Side-chain edits in a minibinder against coenzyme PQQ synthesis D

The binder covered a largely nonpolar patch of beta strands on coenzyme PQQ synthesis D from Cytophagales, along with part of a neighbouring helix bearing leucines and acidic residues. All structures and binding effects described here were predicted by computation, and none was measured.

Target sequence: MKYQLTSEQISSKVAGETVILNHNKGAYYGLDEVGVLIWDTLEQGPQTIEALCEVVTNEYEVDPGDCQSDIDALLQELISEGLVETIQ

Starting 90-residue binder: SHFKSYDTKDFIRFMANKTGSEEKAKKFLKELPSIFKKASEKEKRSYKKLLASQMRIAYGKPPPSEEEVDEVTDKEVLNLVNFMREIMKQ

Co-folded model of the target and the binder:
């Protein structure tokens, strides 16, 4: 299973921070440092959760099990807001 | 959580309060790209700091450090203005 960004939003990066606007929901979003790393990685193309966790564990000293749980929760939030979708 | 959601109406109200009205906020953002492109480098840096600070404050983060402002490109600030204009259309 891979994850990719949907086409329904625009984003802006200023001073290392990422903000995202979803026209369909009347909402905008802010990401912390880990969220920005995930978002930037998804901008390169579809990613598995294992690939996303590897990117995070390469940048941050975190437990891999906690990382996968945390990234999964983030991905579900992004899917819920229509910002990310799954593909096979 | 690494992700926070905000209502675009709250951003519109924030910008209206800073500029005096929703219409003044829209006008400011519409005119800013032309003003920015013609500005001196010192003036451009002041705009970069202002806009990045306003955006971060709108989503509950402290303004950028001086080092972070130094890393903001002209293209990034113009894209941020466009982003803010898109919120204002909501």
């Amino acid at each position: 299973m891979k994850y990719q960004l949907t086409s329904e939003q625009i984003s802006s990066k200023v001073a290392g921070e990422t903000v995202i606007l979803n026209h369909n929901k009347g909402a905008y979003y802010g990401l912390d440092e880990v969220g920005v790393l995930i978002w930037d990685t998804l901008e390169q193309g579809p990613q598995t959760i294992e690939a996303l966790c590897e990117v995070v564990t390469n940048e941050y000293e975190v437990d891999p099990g906690d990382c996968q749980s945390d990234i999964d929760a983030l991905l579900q939030e992004l899917i819920s807001e229509g910002l990310v979708e799954t593909i096979q | 959580s690494h992700f926070k959601s905000y209502d675009t109406k709250d951003f519109i109200r924030f910008m209206a309060n800073k500029t005096g009205s929703e219409e003044k906020a829209k006008k400011f953002l519409k005119e800013l790209p032309s003003i920015f492109k013609k500005a001196s480098e010192k003036e451009k840096r002041s705009y970069k700091k202002l806009l990045a600070s306003q955006m971060r404050i709108a989503y509950g983060k402290p303004p950028p450090s001086e080092e972070e402002v130094d890393e903001v490109t002209d293209k990034e600030v113009l894209n941020l203005v466009n982003f803010m204009r898109e919120i204002m259309k909501q």

The binder's short strand and flanking residues paired with the target backbone between G26 and D32. Its third helix lay by target E17, V19 and Y28, and its fifth crossed the strands carrying target I10 and L21. Each variant was made from the current lead, initially this design, and compared with it. Edits carried forward only when a variant took the lead.

K4->F/D7->N/M55->Y gave a predicted loss. Binder position 4 kept its backbone hydrogen bond to target G30, and position 7 stayed peripheral. The tyrosine at 55 met target V19 instead of Y28, and nearby hydrogen bonds to target A15 and Y28 disappeared, suggesting that the ring unsettled the third helix.

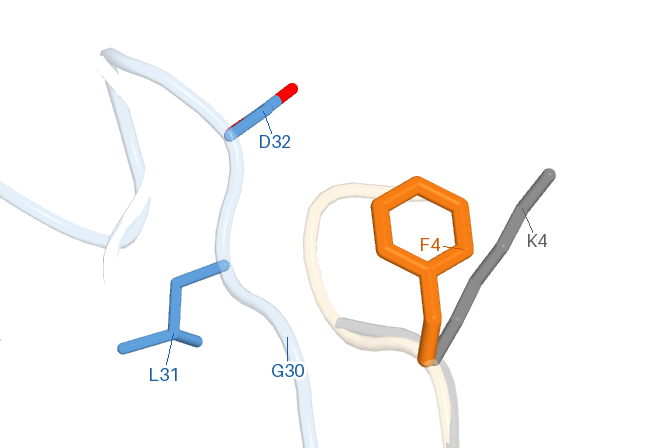
K4->F beside target G30, L31 and D32, with the old side chain gray, the new one orange and target residues blue. These views use one predicted model apiece and draw its polar contacts as dashes; the text counts only contacts that most of the models share.

With Y59->F/F83->P, predicted affinity decreased sharply. Binder F83 had spread across target I10, S11, S12, V19, I20 and L21, whereas proline reached only L21 and may also have distorted the helix. Position 59 gained packing but lost its hydrogen bond to target E17.

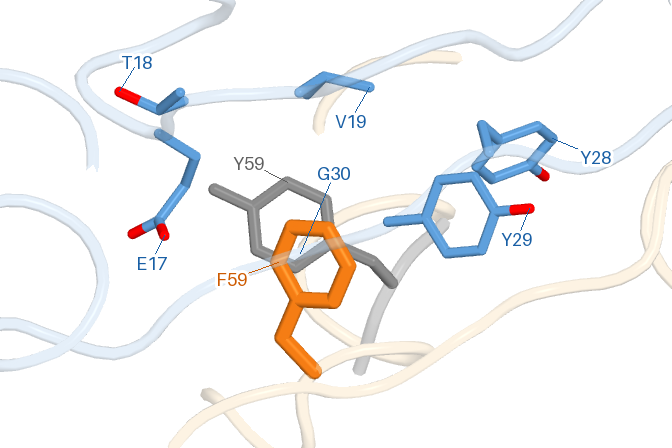
Y59->F near target E17, V19, Y29 and G30.

D7->Y/R56->K scored about level with the current lead. Position 7 still only grazed the target. Lysine at 56 lost the hydrogen bond to target A15 but preserved the salt bridge to E17, so the positive charge may have been sufficient.

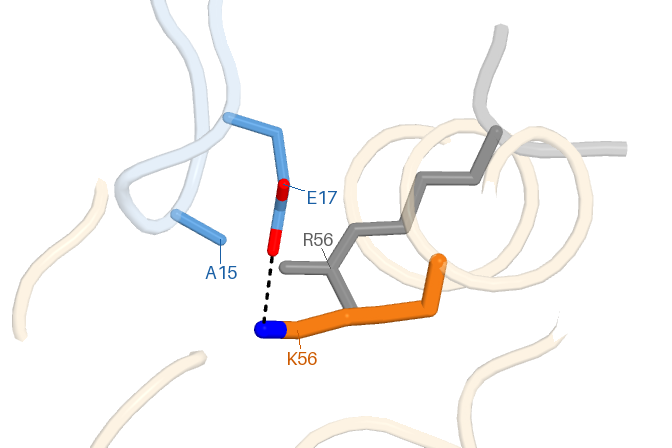
R56->K beside target A15 and E17, with the old binder laid onto the new pose.

A large predicted loss followed A58->S/E76->F. Binder A58 had hydrogen-bonded through its backbone to target Y28, while E76 lay loosely beside target S12, K13 and V14. The variant could not be placed reliably, leaving the cause unclear.

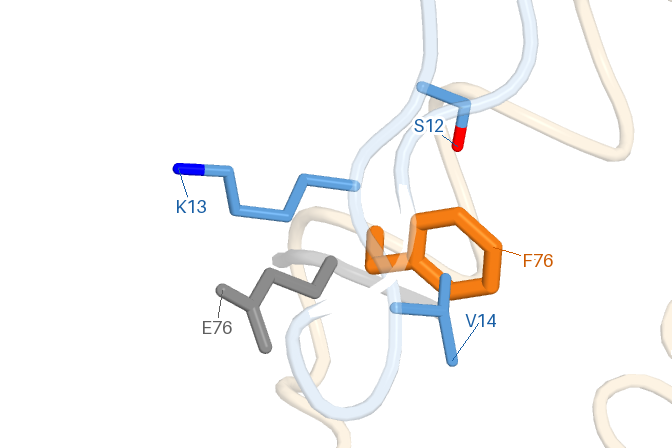
E76->F near target S12, K13 and V14, laid onto the earlier design's pose.

Y59->E/L80->E also underperformed heavily in silico, and its binding position was uncertain. Binder Y59 had contacted target E17 and V19, and L80 had covered target V14. The glutamates plausibly put like charges together at the first site and a charge against a nonpolar surface at the second.

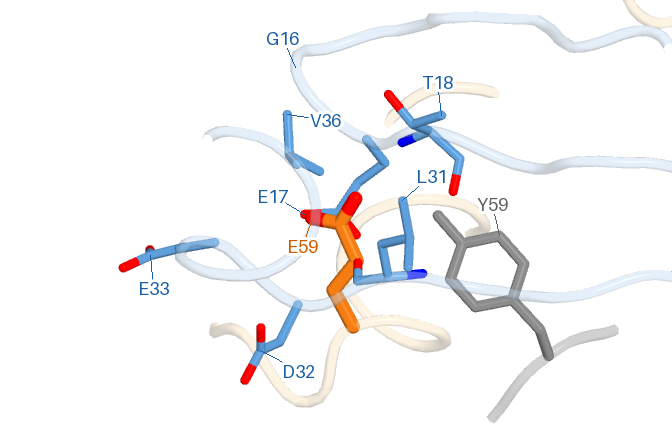
Y59->E near target E17, D32 and E33, laid onto the earlier design's pose.

F3->W/K4->G left predicted affinity essentially unchanged. Tryptophan gave up contact with target L31, L78 and L83 but added a hydrogen bond to E77. Glycine preserved the pairing with target G30, as expected for a bond that needs no side chain.

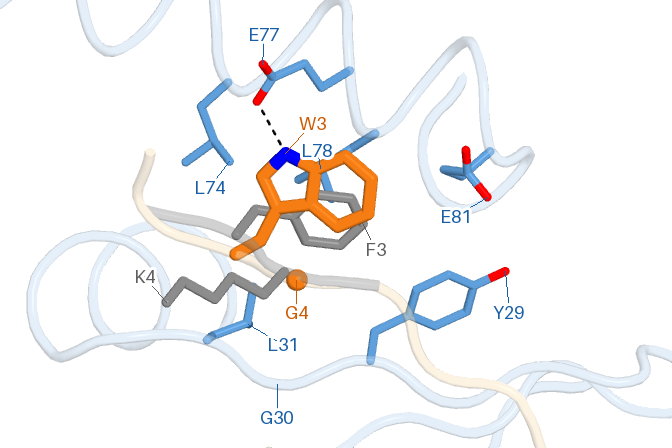
F3->W/K4->G among target Y29, G30, L74 and E77.

F3->M/S5->K/E68->K scored above the current lead and replaced it. Methionine stayed in the pocket formed by target Y29, L31, E77 and L78. Where serine had touched only target Y29, lysine at 5 also reached A27 and formed a salt bridge with E81, while binder K68 settled against target A15. The new charge pair was a plausible contributor, though no edit was tested alone.

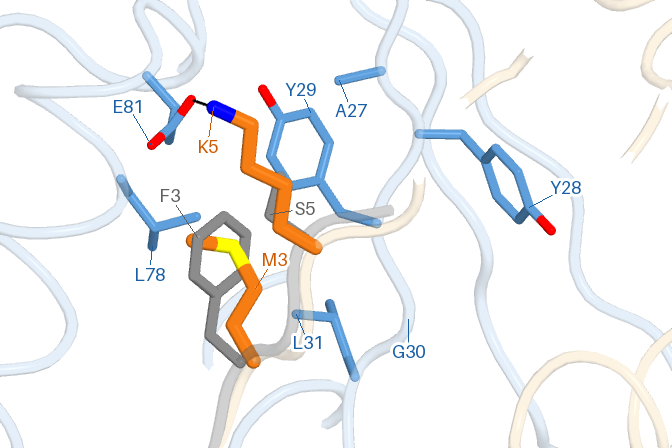
F3->M/S5->K with target A27, Y29, L31, L78 and E81.

For K5->A/K61->F/I87->G, the predicted loss was large. The first two edits removed salt bridges to target E81 and E17, respectively. Glycine at 87 gave up isoleucine's packing against target L21 and Y28 and may have loosened the fifth helix.

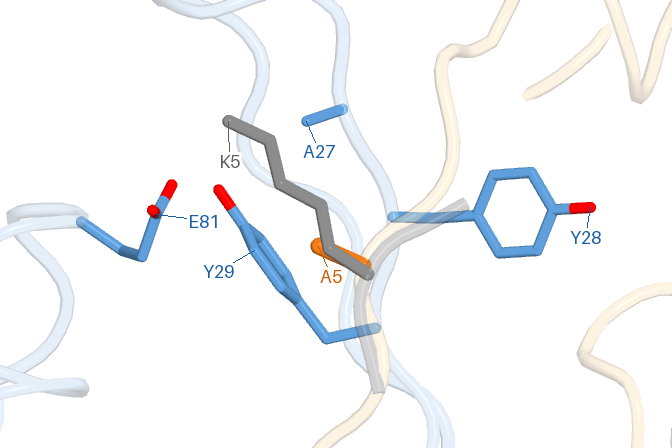
K5->A beside target A27, Y29 and E81.

M3->L/M55->Y scored below the current lead. The contacts did not explain this: leucine kept methionine's partners, and position 55 touched target V19 both before and after. Tyrosine at 55 had now appeared in two losing variants, which cast suspicion on it without isolating it.

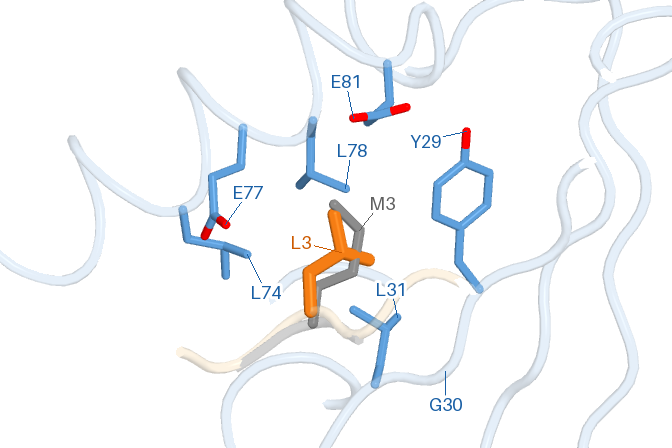
M3->L among target Y29, L31, E77 and L78.

Predicted affinity decreased steeply with F11->L/E76->Y. Leucine still met target Y28, but tyrosine lost the contact that binder E76 made with target K13 in the current lead. The binder shifted, and its V72 left target V14 and A15. An acid may suit this spot beside a lysine better than a ring, consistent with the earlier variant containing E76->F.

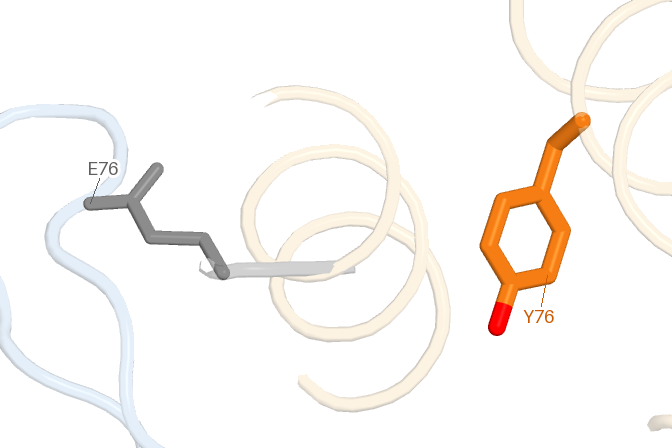
E76->Y with the old binder laid onto the new pose and no target residue close enough to draw.

H2->K/K5->I produced no clear predicted change. Yet position 2 lost its hydrogen bonds to target D32 and D70, and position 5 lost its salt bridge while still touching target Y29 and E81. New packing elsewhere, against target V14 and E17, may have compensated.

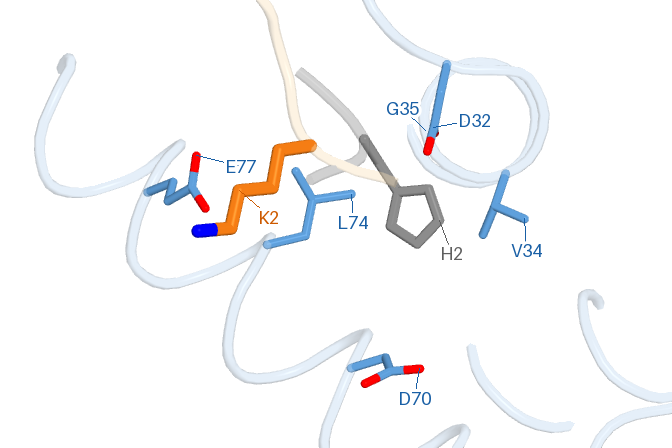
H2->K near target D32, V34, D70 and L74.

K5->R/I57->E brought a predicted gain and became the current lead. Arginine retained the salt bridge to target E81 and lay along A27 and Y29, where its flat charged group may suit the aromatic ring. Binder Y59 regained its hydrogen bond to target E17. Position 57 had no lasting target contact in either form, so any contribution from it was probably indirect.

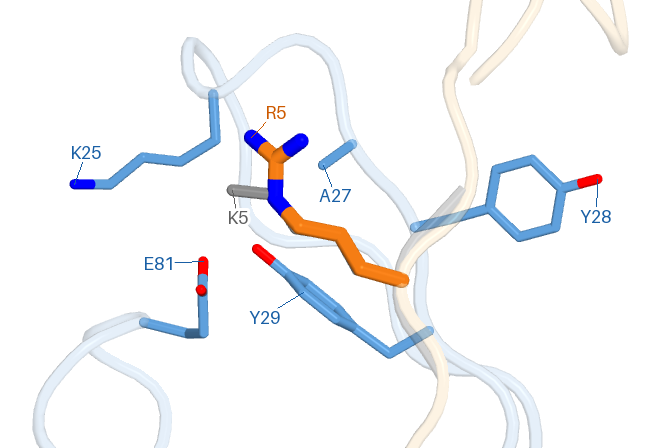
K5->R with target K25, A27, Y29 and E81.

F83->L/I87->M scored far below the current lead. Methionine kept the contacts with target L21 and Y28, but leucine no longer reached target S11 or I20. Both replacements were hydrophobic, which suggested that this patch needed a particular shape, probably a broad ring at 83.

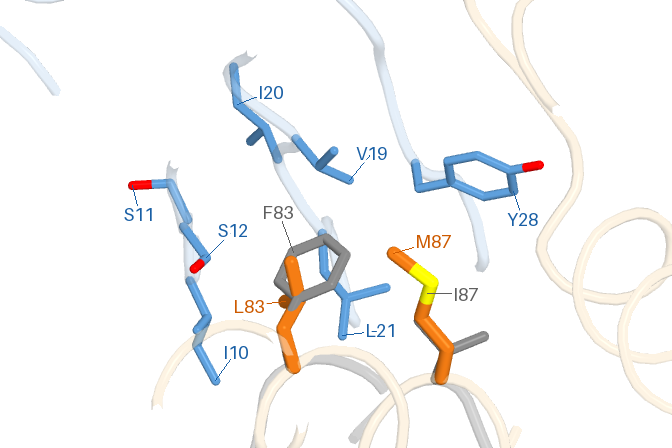
F83->L/I87->M against target I10, S12, V19, L21 and Y28.

R5->W/E86->M underperformed in silico. Tryptophan still covered target A27 and Y29 but could not form the salt bridge with E81, and methionine kept the contact with target I10. Because the variant with isoleucine at 5 had held level, lost charge was at most a partial explanation.

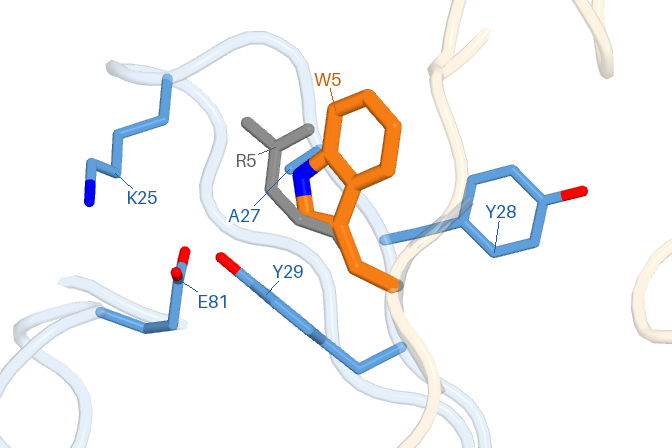
R5->W beside target A27, Y29 and E81.

R5->E/K68->T/F83->H resulted in a large predicted loss, with no dependable model of the complex. Judging from the old contacts, glutamate would have faced the like charge of target E81, and histidine would have put a smaller, polar ring over target V19 and L21.

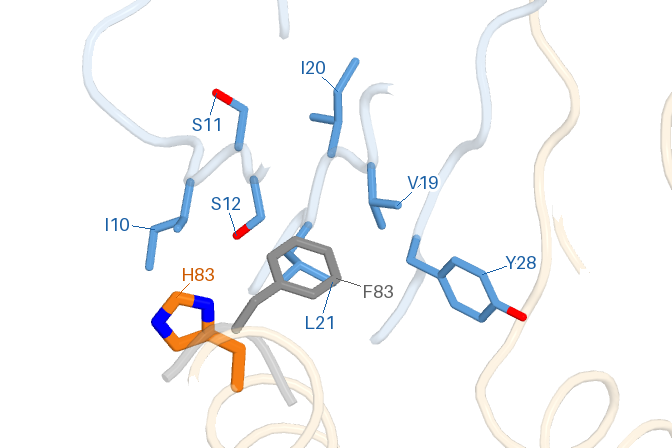
F83->H near target I10, S12, V19 and L21.

After M3->V/T8->W, predicted affinity decreased greatly. Valine retained the pocket contacts, although its short, branched shape may have fitted less well. Tryptophan kept the backbone pairing with target G26 but lost the additional bond from threonine's hydroxyl, a possible anchor at the end of the binder strand.

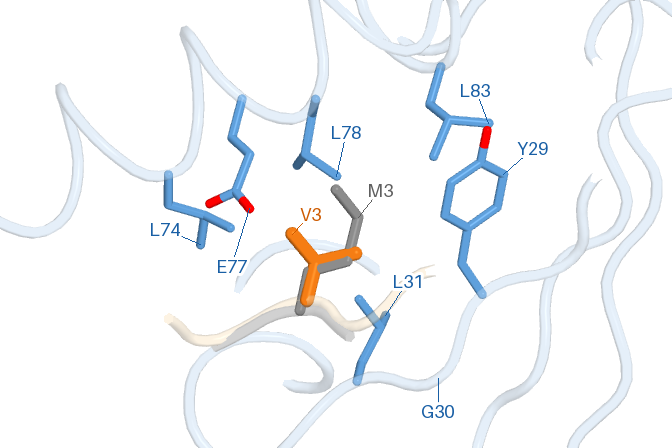
M3->V among target Y29, L31, L74 and L78.

A52->F/Y59->M outperformed the current lead in silico, and both edits were kept. Alanine had scarcely reached target V14, whereas phenylalanine covered V14, A15 and E17. Methionine lost the hydrogen bond to target E17, stayed against V19 and added Y28. Greater nonpolar burial probably helped, though the share of each edit was unresolved.

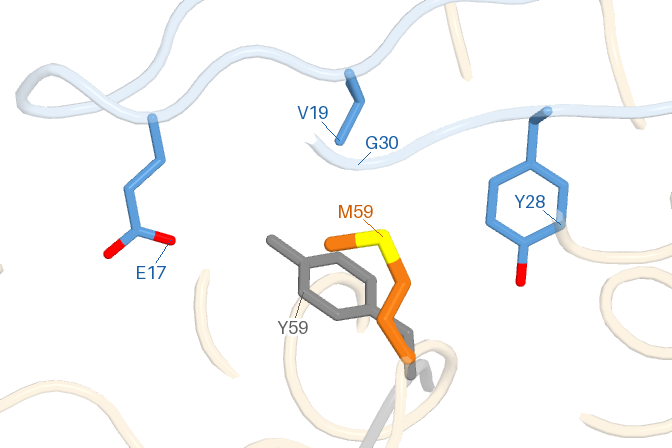
Y59->M beside target E17, V19, Y28 and G30.

This variant was the best overall, with a large predicted gain over the start and a confidently modelled interface. It carried F3->M/S5->R/A52->F/I57->E/Y59->M/E68->K.

Final sequence: SHMKRYDTKDFIRFMANKTGSEEKAKKFLKELPSIFKKASEKEKRSYKKLLFSQMREAMGKPPPSEEKVDEVTDKEVLNLVNFMREIMKQ

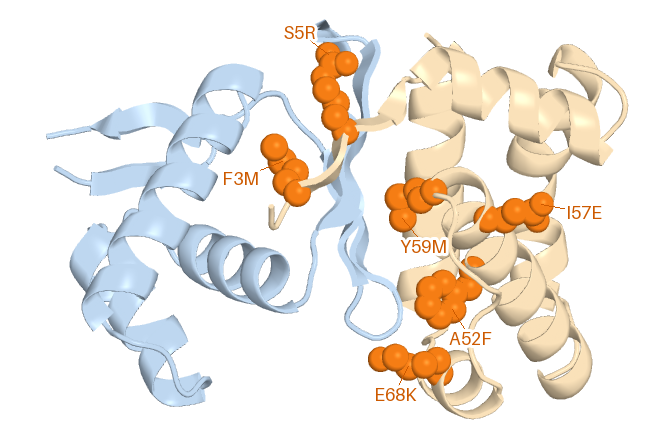
The final complex, with the target pale blue, the binder pale orange and side chains that differ from the start as orange spheres.

Taken together, the predictions favored a binder that paired its backbone with target G26 to D32 and covered the adjacent strands with well-fitting hydrophobic side chains. Because edits came in groups, each positional preference remained an inference. Along the paired segment, the favored residues were methionine or an aromatic at 3, arginine or lysine at 5 facing target E81, and threonine at 8 beside target G26. Positions 2, 4 and 7 appeared more tolerant. Over the strands, the predictions favored phenylalanine at 83 and isoleucine at 87 around target L21, phenylalanine at 52 and leucine at 80 on target V14, methionine at 59 on target V19 and Y28, and a positive charge at 56 for target E17.

The clearest thing to avoid was replacing binder F83, since every variant that did so showed a large predicted loss. The predictions also went against variants with aromatic rings at 8, 55 or 76, acids at 5, 59 or 80, or glycine at 87.